The target was a CBS domain protein from Propionibacteriales.

Target sequence: MTLVREVMTAGPIGLPEDATLTDAAREMRSKNVGALFTFSDTGVRGMVTDRDIVVRGLAEGADPDTTPVQDVASESLVTVQASSSTDEAARLMQEQGVRRLPVVDGDEVVGLVSLEDLAAR

Starting nanobody (both chains numbered sequentially): EVQLVESGGGLVQPGGSLRLSCTTSTSIFIFAVTGWYRQAPGKQRELVASIYSPGYIKYADSMKGRFTISRDNARNTVFLEMNNLTTEDTAVYYCNAERLRLRGPPQSYWGQGTQVTVSS

Computed backbone of the complex, before any changes:
């Protein structure tokens, strides 16, 4: 049985809520991820995906160099525990229609897991 | 237990440079937003720089261009390079790591601080 923590991208893969869409796109390329956390002073604010940037940002005419990432982010998060099995993470992704999940240990944010991570062993 | 240890402070003349280091024996820096704060006498602690992921760094506006934050995860060390120092940069500099929570404020860990004094 493989645990999510064994295949996840570890660490706070995200940006402050006032970072721009361009900042987000660059981090997604740099970390080879399709989603990032957004953070405020009070903790995790939400998550932004590459699809959010395209569909909710660029398609609406937003200037990616000035538009805050939080403007297109989702604030409703479905998460998975780092101690959960990769099978459980895959089932949750399917049920929720998502390709990525925030990974938590208790209520601490510890990583991000994607369908590609689950396939990689 | 997480312990952050700063070093590299001291007395420097205006226009000079210092490199601060923050070291820990744990791997906390890969799970935390990390940064440097400073506190001058009689003032509130203020952000100098934070590093959120390897590609994104946030500086306080007044420090941008003079200060550089970096991180060496293999050595569990965070650095602050400070250039072109002025007397207004005199403060105790603190290393900080924050584990982010899904709900509620981050869990913060602080070093003991290292004194930087800019004086002729």
């Amino acid at each position: 049985m493989t645990l999510v923590r064994e295949v996840m991208t570890a660490g706070p893969i995200g940006l402050p809520e006032d970072a721009t869409l361009t900042d987000a796109a660059r981090e997604m390329r740099s970390k080879n991820v399709g989603a990032l956390f957004t953070f405020s002073d009070t903790g995790v604010r939400g998550m932004v995906t590459d699809r959010d940037i395209v569909v909710r940002g660029l398609a609406e005419g937003a200037d990616p160099d000035t538009t805050p990432v939080q403007d297109v982010a989702s604030e409703s998060l479905v998460t998975v525990q780092a101690s959960s099995s990769t099978d459980e993470a895959a089932r949750l992704m399917q049920e929720q229609g998502v390709r990525r999940l925030p990974v938590v240990d208790g209520d601490e944010v510890v990583g991000l897991v994607s369908l590609e991570d689950l396939a990689a062993r | 237990e997480v312990q952050l240890v700063e070093s590299g402070g001291g007395l420097v003349q205006p226009g000079g440079s210092l490199r601060l280091s923050c070291t820990t024996s744990t791997s906390i820096f890969i799970f935390a937003v990390t940064g440097w704060y400073r506190q001058a006498p009689g003032k509130q602690r203020e952000l100098v720089a934070s590093i959120y992921s390897p590609g994104y760094i946030k500086y306080a506006d007044s420090m941008k261009g003079r200060f550089t934050i970096s991180r060496d995860n293999a050595r569990n060390t965070v650095f602050l390079e400070m250039n072109n120092l002025t007397t207004e940069d005199t403060a105790v500099y603190y290393c900080n790591a924050e584990r982010l929570r899904l709900r509620g404020p981050p869990q913060s860990y602080w070093g003991q601080g290292t004194q930087v004094t800019v004086s002729s």

Every structure and binding outcome described here was computed rather than measured.

## Candidate 1: Arg99Lys

The predicted effect of Arg99Lys, in the binder's CDR3, on binding was neutral. Arginine had rested against the target's Glu108 and formed a salt bridge with it, and lysine did both as well. Either long, positively charged side chain seemed to satisfy this acidic partner. The starting design remained the incumbent.

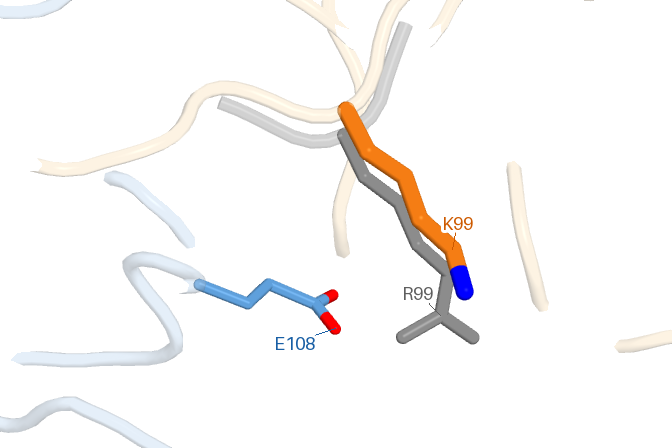
Arg99Lys beside the target's Glu108, with the old side chain gray, the new one orange and target residues blue. Throughout, dashed lines are the polar contacts of just the one model drawn; some don't hold up in repeat predictions, and the text doesn't count them.

## Candidate 2: Pro106Ser

For Pro106Ser in CDR3, the prediction was essentially unaltered binding. Proline had only grazed the target loop from Asp41 to Gly43. Serine, which has the backbone NH that proline lacks, made a main-chain hydrogen bond with the target's Thr42, but the binder's Leu102 stopped packing against target Asp107. Gain and loss may have cancelled, and proline stayed.

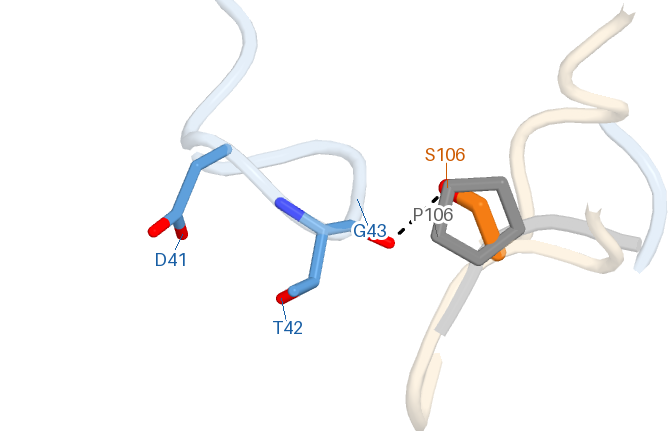
Pro106Ser with the target's Asp41, Thr42 and Gly43.

## Candidate 3: Ala32Leu, Ser53Asp, Gly55Pro

Next came Ala32Leu in CDR1 with Ser53Asp and Gly55Pro in CDR2. Relative to the incumbent, predicted affinity was neither raised nor lowered appreciably. Leucine lay against the target's Pro12 and Phe39, whereas alanine had scarcely reached Pro12. Aspartate formed a salt bridge with the target's Lys31. However, the hydrogen bonds from binder positions 53 and 55 to target Glu27 both disappeared, perhaps offsetting these gains. None of the three was kept.

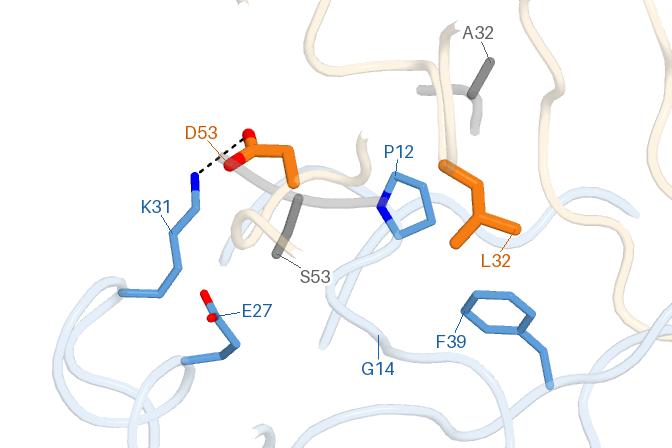
Ser53Asp and Ala32Leu with the target's Pro12, Gly14, Glu27, Lys31 and Phe39.

## Candidate 4: Tyr52Arg

Variant Tyr52Arg, altered in CDR2, behaved in the predictions as a severely compromised binder. The tyrosine ring had sat against the target's Pro16 and Phe39, and with arginine the binder could not be placed reliably. This nonpolar patch probably suited a flat ring much better than a flexible, charged chain. Tyrosine was retained.

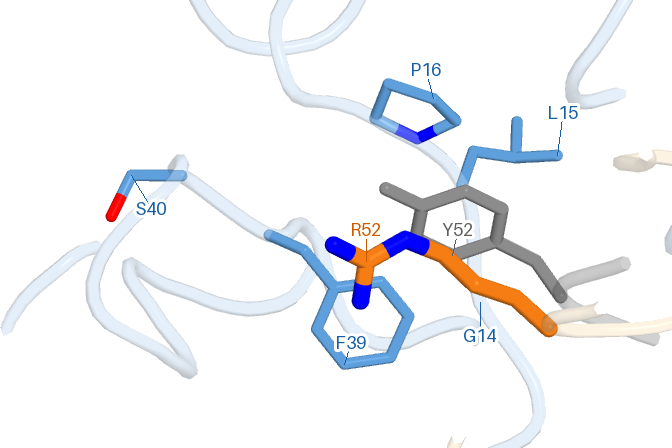
Tyr52Arg near the target's Leu15, Pro16 and Phe39.

## Candidate 5: Tyr52Lys, Arg101Trp

With Tyr52Lys in CDR2 and Arg101Trp in CDR3, the binder was expected to underperform the incumbent badly. No dependable binding arrangement emerged. Lysine again put a charge where the ring had met the target's Pro16 and Phe39, which might alone explain the result. Arg101 had contributed a main-chain hydrogen bond to target Val44, but the effect of tryptophan could not be separated out. Both substitutions were dropped.

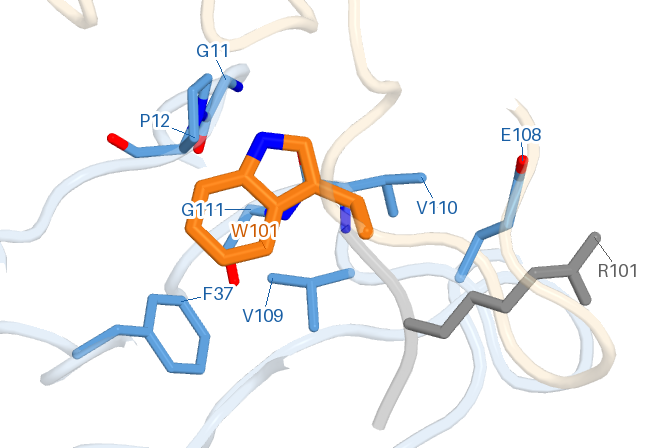
Arg101Trp, laid onto the earlier design's pose, near the target's Pro12, Phe37, Glu108 and Val109.

## Candidate 6: Leu100Ile

The computed effect of Leu100Ile in CDR3 on binding was positive. Like leucine, isoleucine contacted the target's Phe39 and made a backbone hydrogen bond with its Val109, so the differences lay elsewhere. The binder's Leu102 and Gly104 gained main-chain bonds to target Val44 and Gly43 respectively, and its Phe31 reached target Val110, although its Lys58 lost a salt bridge with target Asp18. The β-branched side chain may have settled the loop in this sequence context. This candidate became the incumbent.

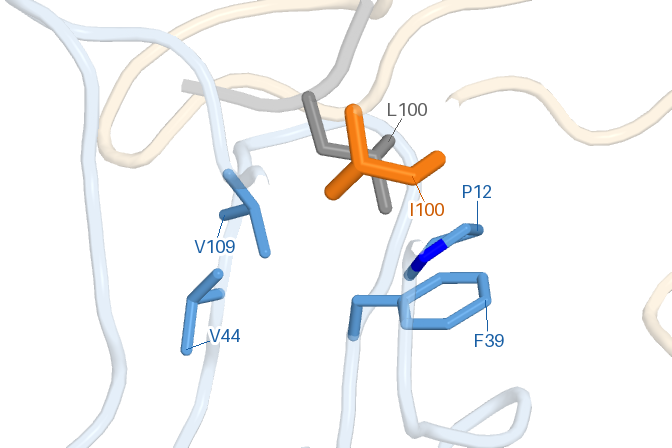
Leu100Ile among the target's Pro12, Phe39, Val44 and Val109.

## Candidate 7: Gly55Thr, Leu102Asn, Gly104Met

For Gly55Thr in CDR2 with Leu102Asn and Gly104Met in CDR3, the forecast was little change in binding. Threonine improved on glycine's faint contacts, hydrogen bonding to the target's Glu27 and touching its Ser30. Methionine leaned on target Asp107 but lost the backbone bond to Gly43. Polar asparagine gave up leucine's packing with target Val44, Thr79 and Asp107, keeping only a main-chain bond to the last. These exchanges apparently balanced, and the incumbent stood.

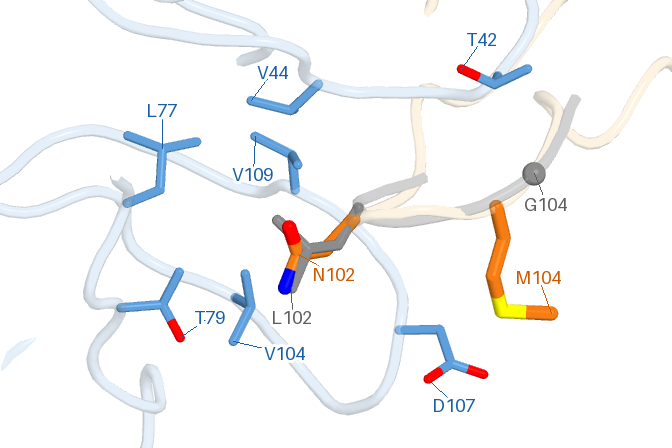
Leu102Asn and Gly104Met with the target's Thr42, Val44, Thr79 and Asp107.

## Candidate 8: Tyr56Leu, Ile100Leu, Leu102Ile

Tyr56Leu in CDR2 was combined with Ile100Leu and Leu102Ile in CDR3. Relative to the incumbent, modelled affinity was sharply lowered. Leu56 held the target's Leu15 but lost tyrosine's contacts with Pro16 and Asp23. Leu100 added packing with target Val109, while Ile102 traded side-chain contact with target Asp107 for Val104 and Val109. These modest shifts did not explain so large a drop, and no single substitution could be blamed. The set was discarded.

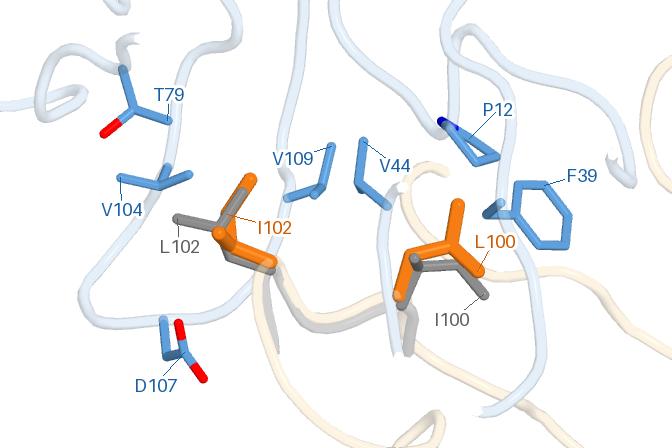
Leu102Ile and Ile100Leu with the target's Phe39, Val44, Thr79, Val104 and Val109.

## Candidate 9: Tyr56Lys

Variant Tyr56Lys, in CDR2, was predicted to be a weaker binder. Lysine kept contact with the target's Leu15 and formed a salt bridge with its Asp23, but no longer covered Pro16. More distant contacts also lapsed, including that of binder Leu102 with target Val44. An exposed ion pair pays a cost for displacing water, and probably could not replace the lost nonpolar contact. The incumbent was unchanged.

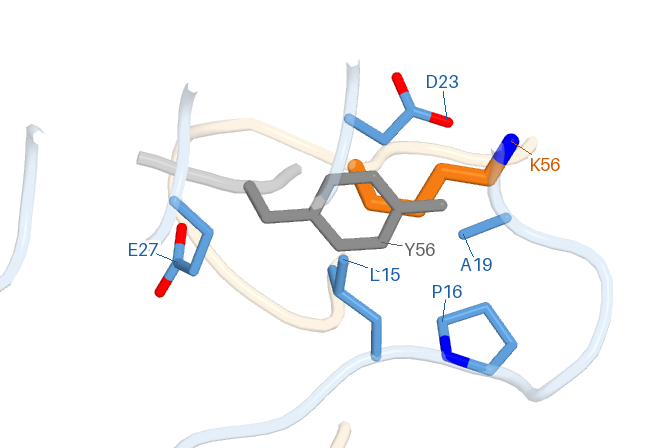
Tyr56Lys with the target's Leu15, Pro16 and Asp23.

## Candidate 10: Pro54Asp

With Pro54Asp in CDR2, the binder was computed to fall far short of the incumbent. Proline had rested against Lys31 on a target helix. Although aspartate could in principle pair with that lysine, no trustworthy complex resulted. Losing proline's rigidity may have loosened the loop, and the target's nearby Glu27 may have repelled the new charge. Proline was kept.

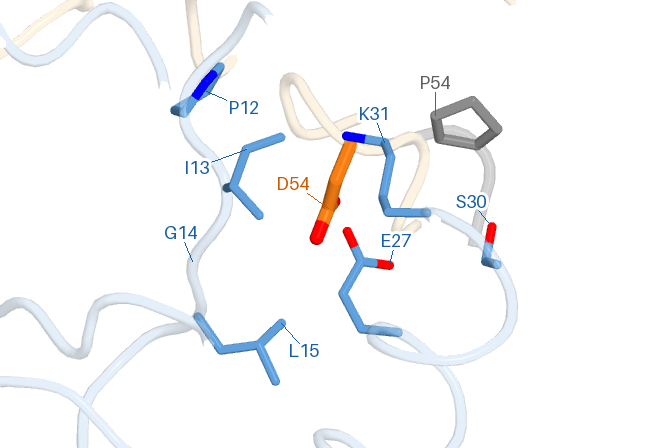
Pro54Asp, laid onto the earlier design's pose, near the target's Leu15, Glu27 and Lys31.

## Candidate 11: Ser53Asn

The modelled effect of Ser53Asn in CDR2 on binding was positive. Serine had hydrogen bonded to the target's Glu27. Asparagine instead lay against target Pro12 and Ile13 and made a main-chain bond with Gly14. The backbone of binder Gly55 took up a bond to Glu27, and binder Tyr52 reached target Leu15. The larger, uncharged side chain seemed to seat CDR2 more closely along this stretch. This candidate replaced the incumbent.

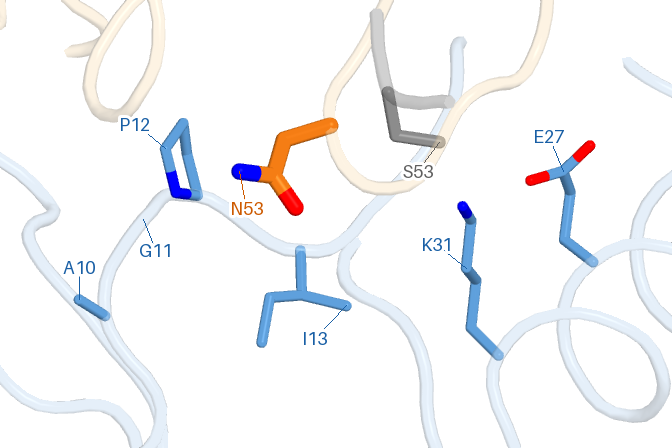
Ser53Asn with the target's Pro12, Ile13 and Glu27.

## Candidate 12: Tyr52Phe, Leu102Asp, Gly104Asp

For Tyr52Phe in CDR2 with Leu102Asp and Gly104Asp in CDR3, the prediction was greatly impaired binding. The binder's position became uncertain. Leu102 had nestled among the target's Val44, Thr79, Asp107 and Val109, while Gly104 had made backbone bonds to target Thr42 and Gly43. Two new carboxylates near a greasy, acid-bordered site were plausibly unfavorable. Phenylalanine preserved the ring at 52, but the cost of removing the hydroxyl remained unknown. Nothing was carried forward.

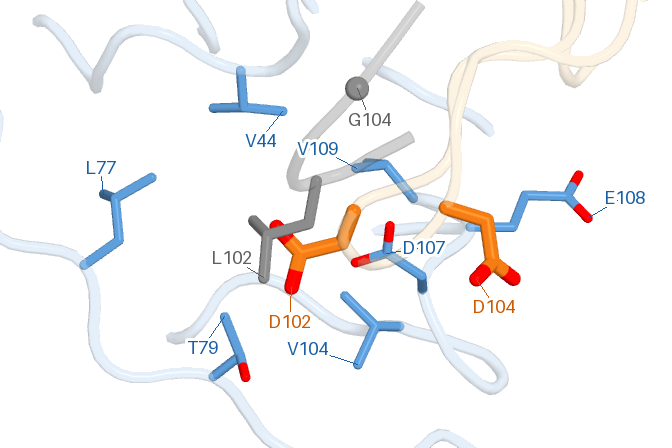
Leu102Asp and Gly104Asp, laid onto the earlier design's pose, near the target's Val44, Thr79, Asp107 and Val109.

## Candidate 13: Ala32Val, Tyr56Leu, Leu102Ile

Ala32Val in CDR1 was joined by Tyr56Leu in CDR2 and Leu102Ile in CDR3. Relative to the incumbent, expected affinity was raised. Valine met the target's Pro12, Gly14 and Phe39, where alanine had made only glancing contact. Leu56 retained target Leu15, Asp23 and Glu27 but released Pro16 and Ala19. Ile102 exchanged target Val44 for Val104.

The last two substitutions had also appeared in candidate 8, so their value evidently depended on the surrounding sequence. Filling the space at position 32 may have helped, though it was not tested alone. All three entered the incumbent.

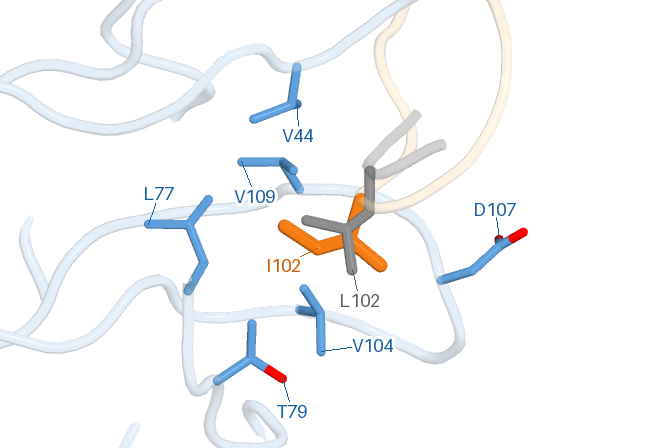
Leu102Ile among the target's Val44, Thr79, Val104, Asp107 and Val109.

## Candidate 14: Lys58Arg, Ile100Leu

The variant carrying Lys58Arg in CDR2 and Ile100Leu in CDR3 was modelled as an improved binder. Arginine preserved the salt bridge with target Asp18, which lysine had by then regained, and also lay against Pro16. Leucine kept the target's Phe39, Val44 and Val109 and added Pro12 and Phe37. This reversed candidate 6, suggesting that the better isomer depended on its neighbors, although arginine might have supplied the gain. Both were adopted.

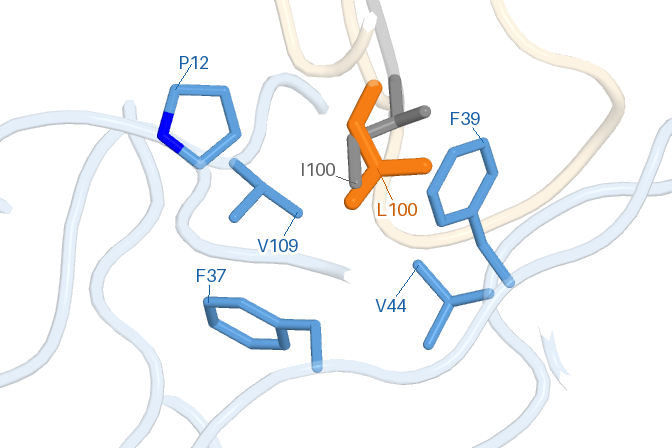
Ile100Leu among the target's Pro12, Phe37, Phe39, Val44 and Val109.

## Candidate 15: Ile30Arg, Val32Ala, Leu56Tyr

With Ile30Arg and Val32Ala in CDR1 and Leu56Tyr in CDR2, the binder was predicted to underperform the incumbent by a wide margin. Position 30 remained peripheral. Tyrosine added contact with the target's Ala19 and a hydrogen bond to its Asp23. Alanine, however, lost valine's hold on target Pro12, Gly14 and Phe39, and binder Asn53 stopped packing against Pro12 and Ile13. Thinner coverage of this patch was a plausible but unisolated cause. The incumbent stayed.

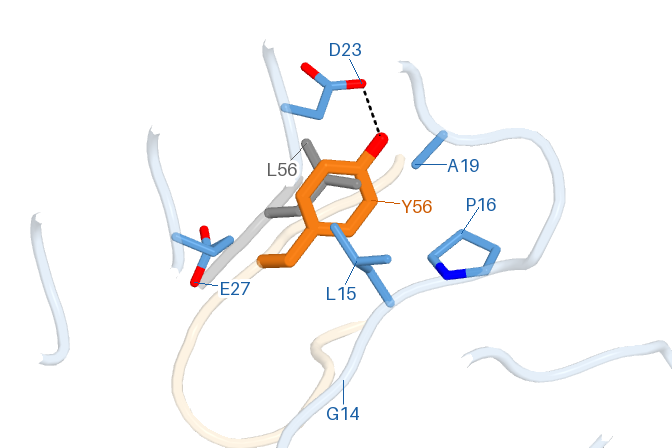
Leu56Tyr with the target's Leu15, Pro16, Ala19, Asp23 and Glu27.

## The resulting design

Candidate 14 was the best overall, with a confidently modelled interface and far better predicted binding than the start. It differed by Ala32Val, Ser53Asn, Tyr56Leu, Lys58Arg and Leu102Ile.

Final sequence: EVQLVESGGGLVQPGGSLRLSCTTSTSIFIFVVTGWYRQAPGKQRELVASIYNPGLIRYADSMKGRFTISRDNARNTVFLEMNNLTTEDTAVYYCNAERLRIRGPPQSYWGQGTQVTVSS

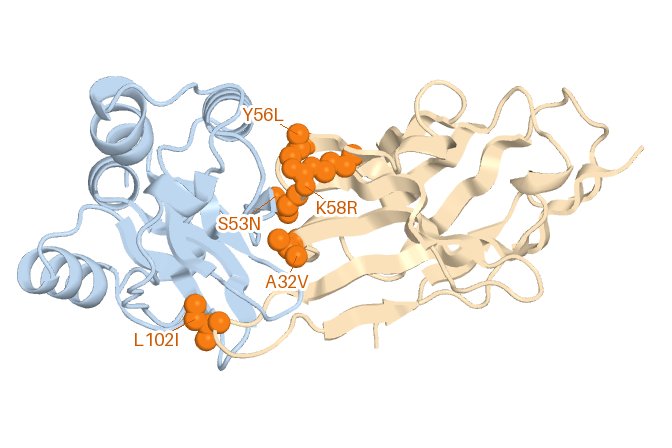
The final complex, with the target pale blue, the binder pale orange and side chains that differ from the start as orange spheres.

## What the target wanted

The predictions favored broad nonpolar coverage of the target's Pro12, Leu15, Pro16 and Phe39, supplied by binder Val32, Val33, Tyr52, Pro54 and Leu56, with uncharged Asn53 alongside Pro12 and Ile13. In CDR3 they favored branched aliphatic residues at 100 and 102, facing the target's Phe37, Val44, Thr79, Val104 and Val109 and anchored by backbone bonds to Val109 and Asp107. The choice between leucine and isoleucine there, like that between leucine and tyrosine at 56, depended on context.

Positive charge suited the edges, where binder positions 58 and 99 paired with target Asp18 and Glu108. The predictions disfavored it at 52 and 56, and disfavored aspartate at 54. With less certainty, because these changes came in groups, they also argued against acids at 102 and 104 and against shrinking Val32.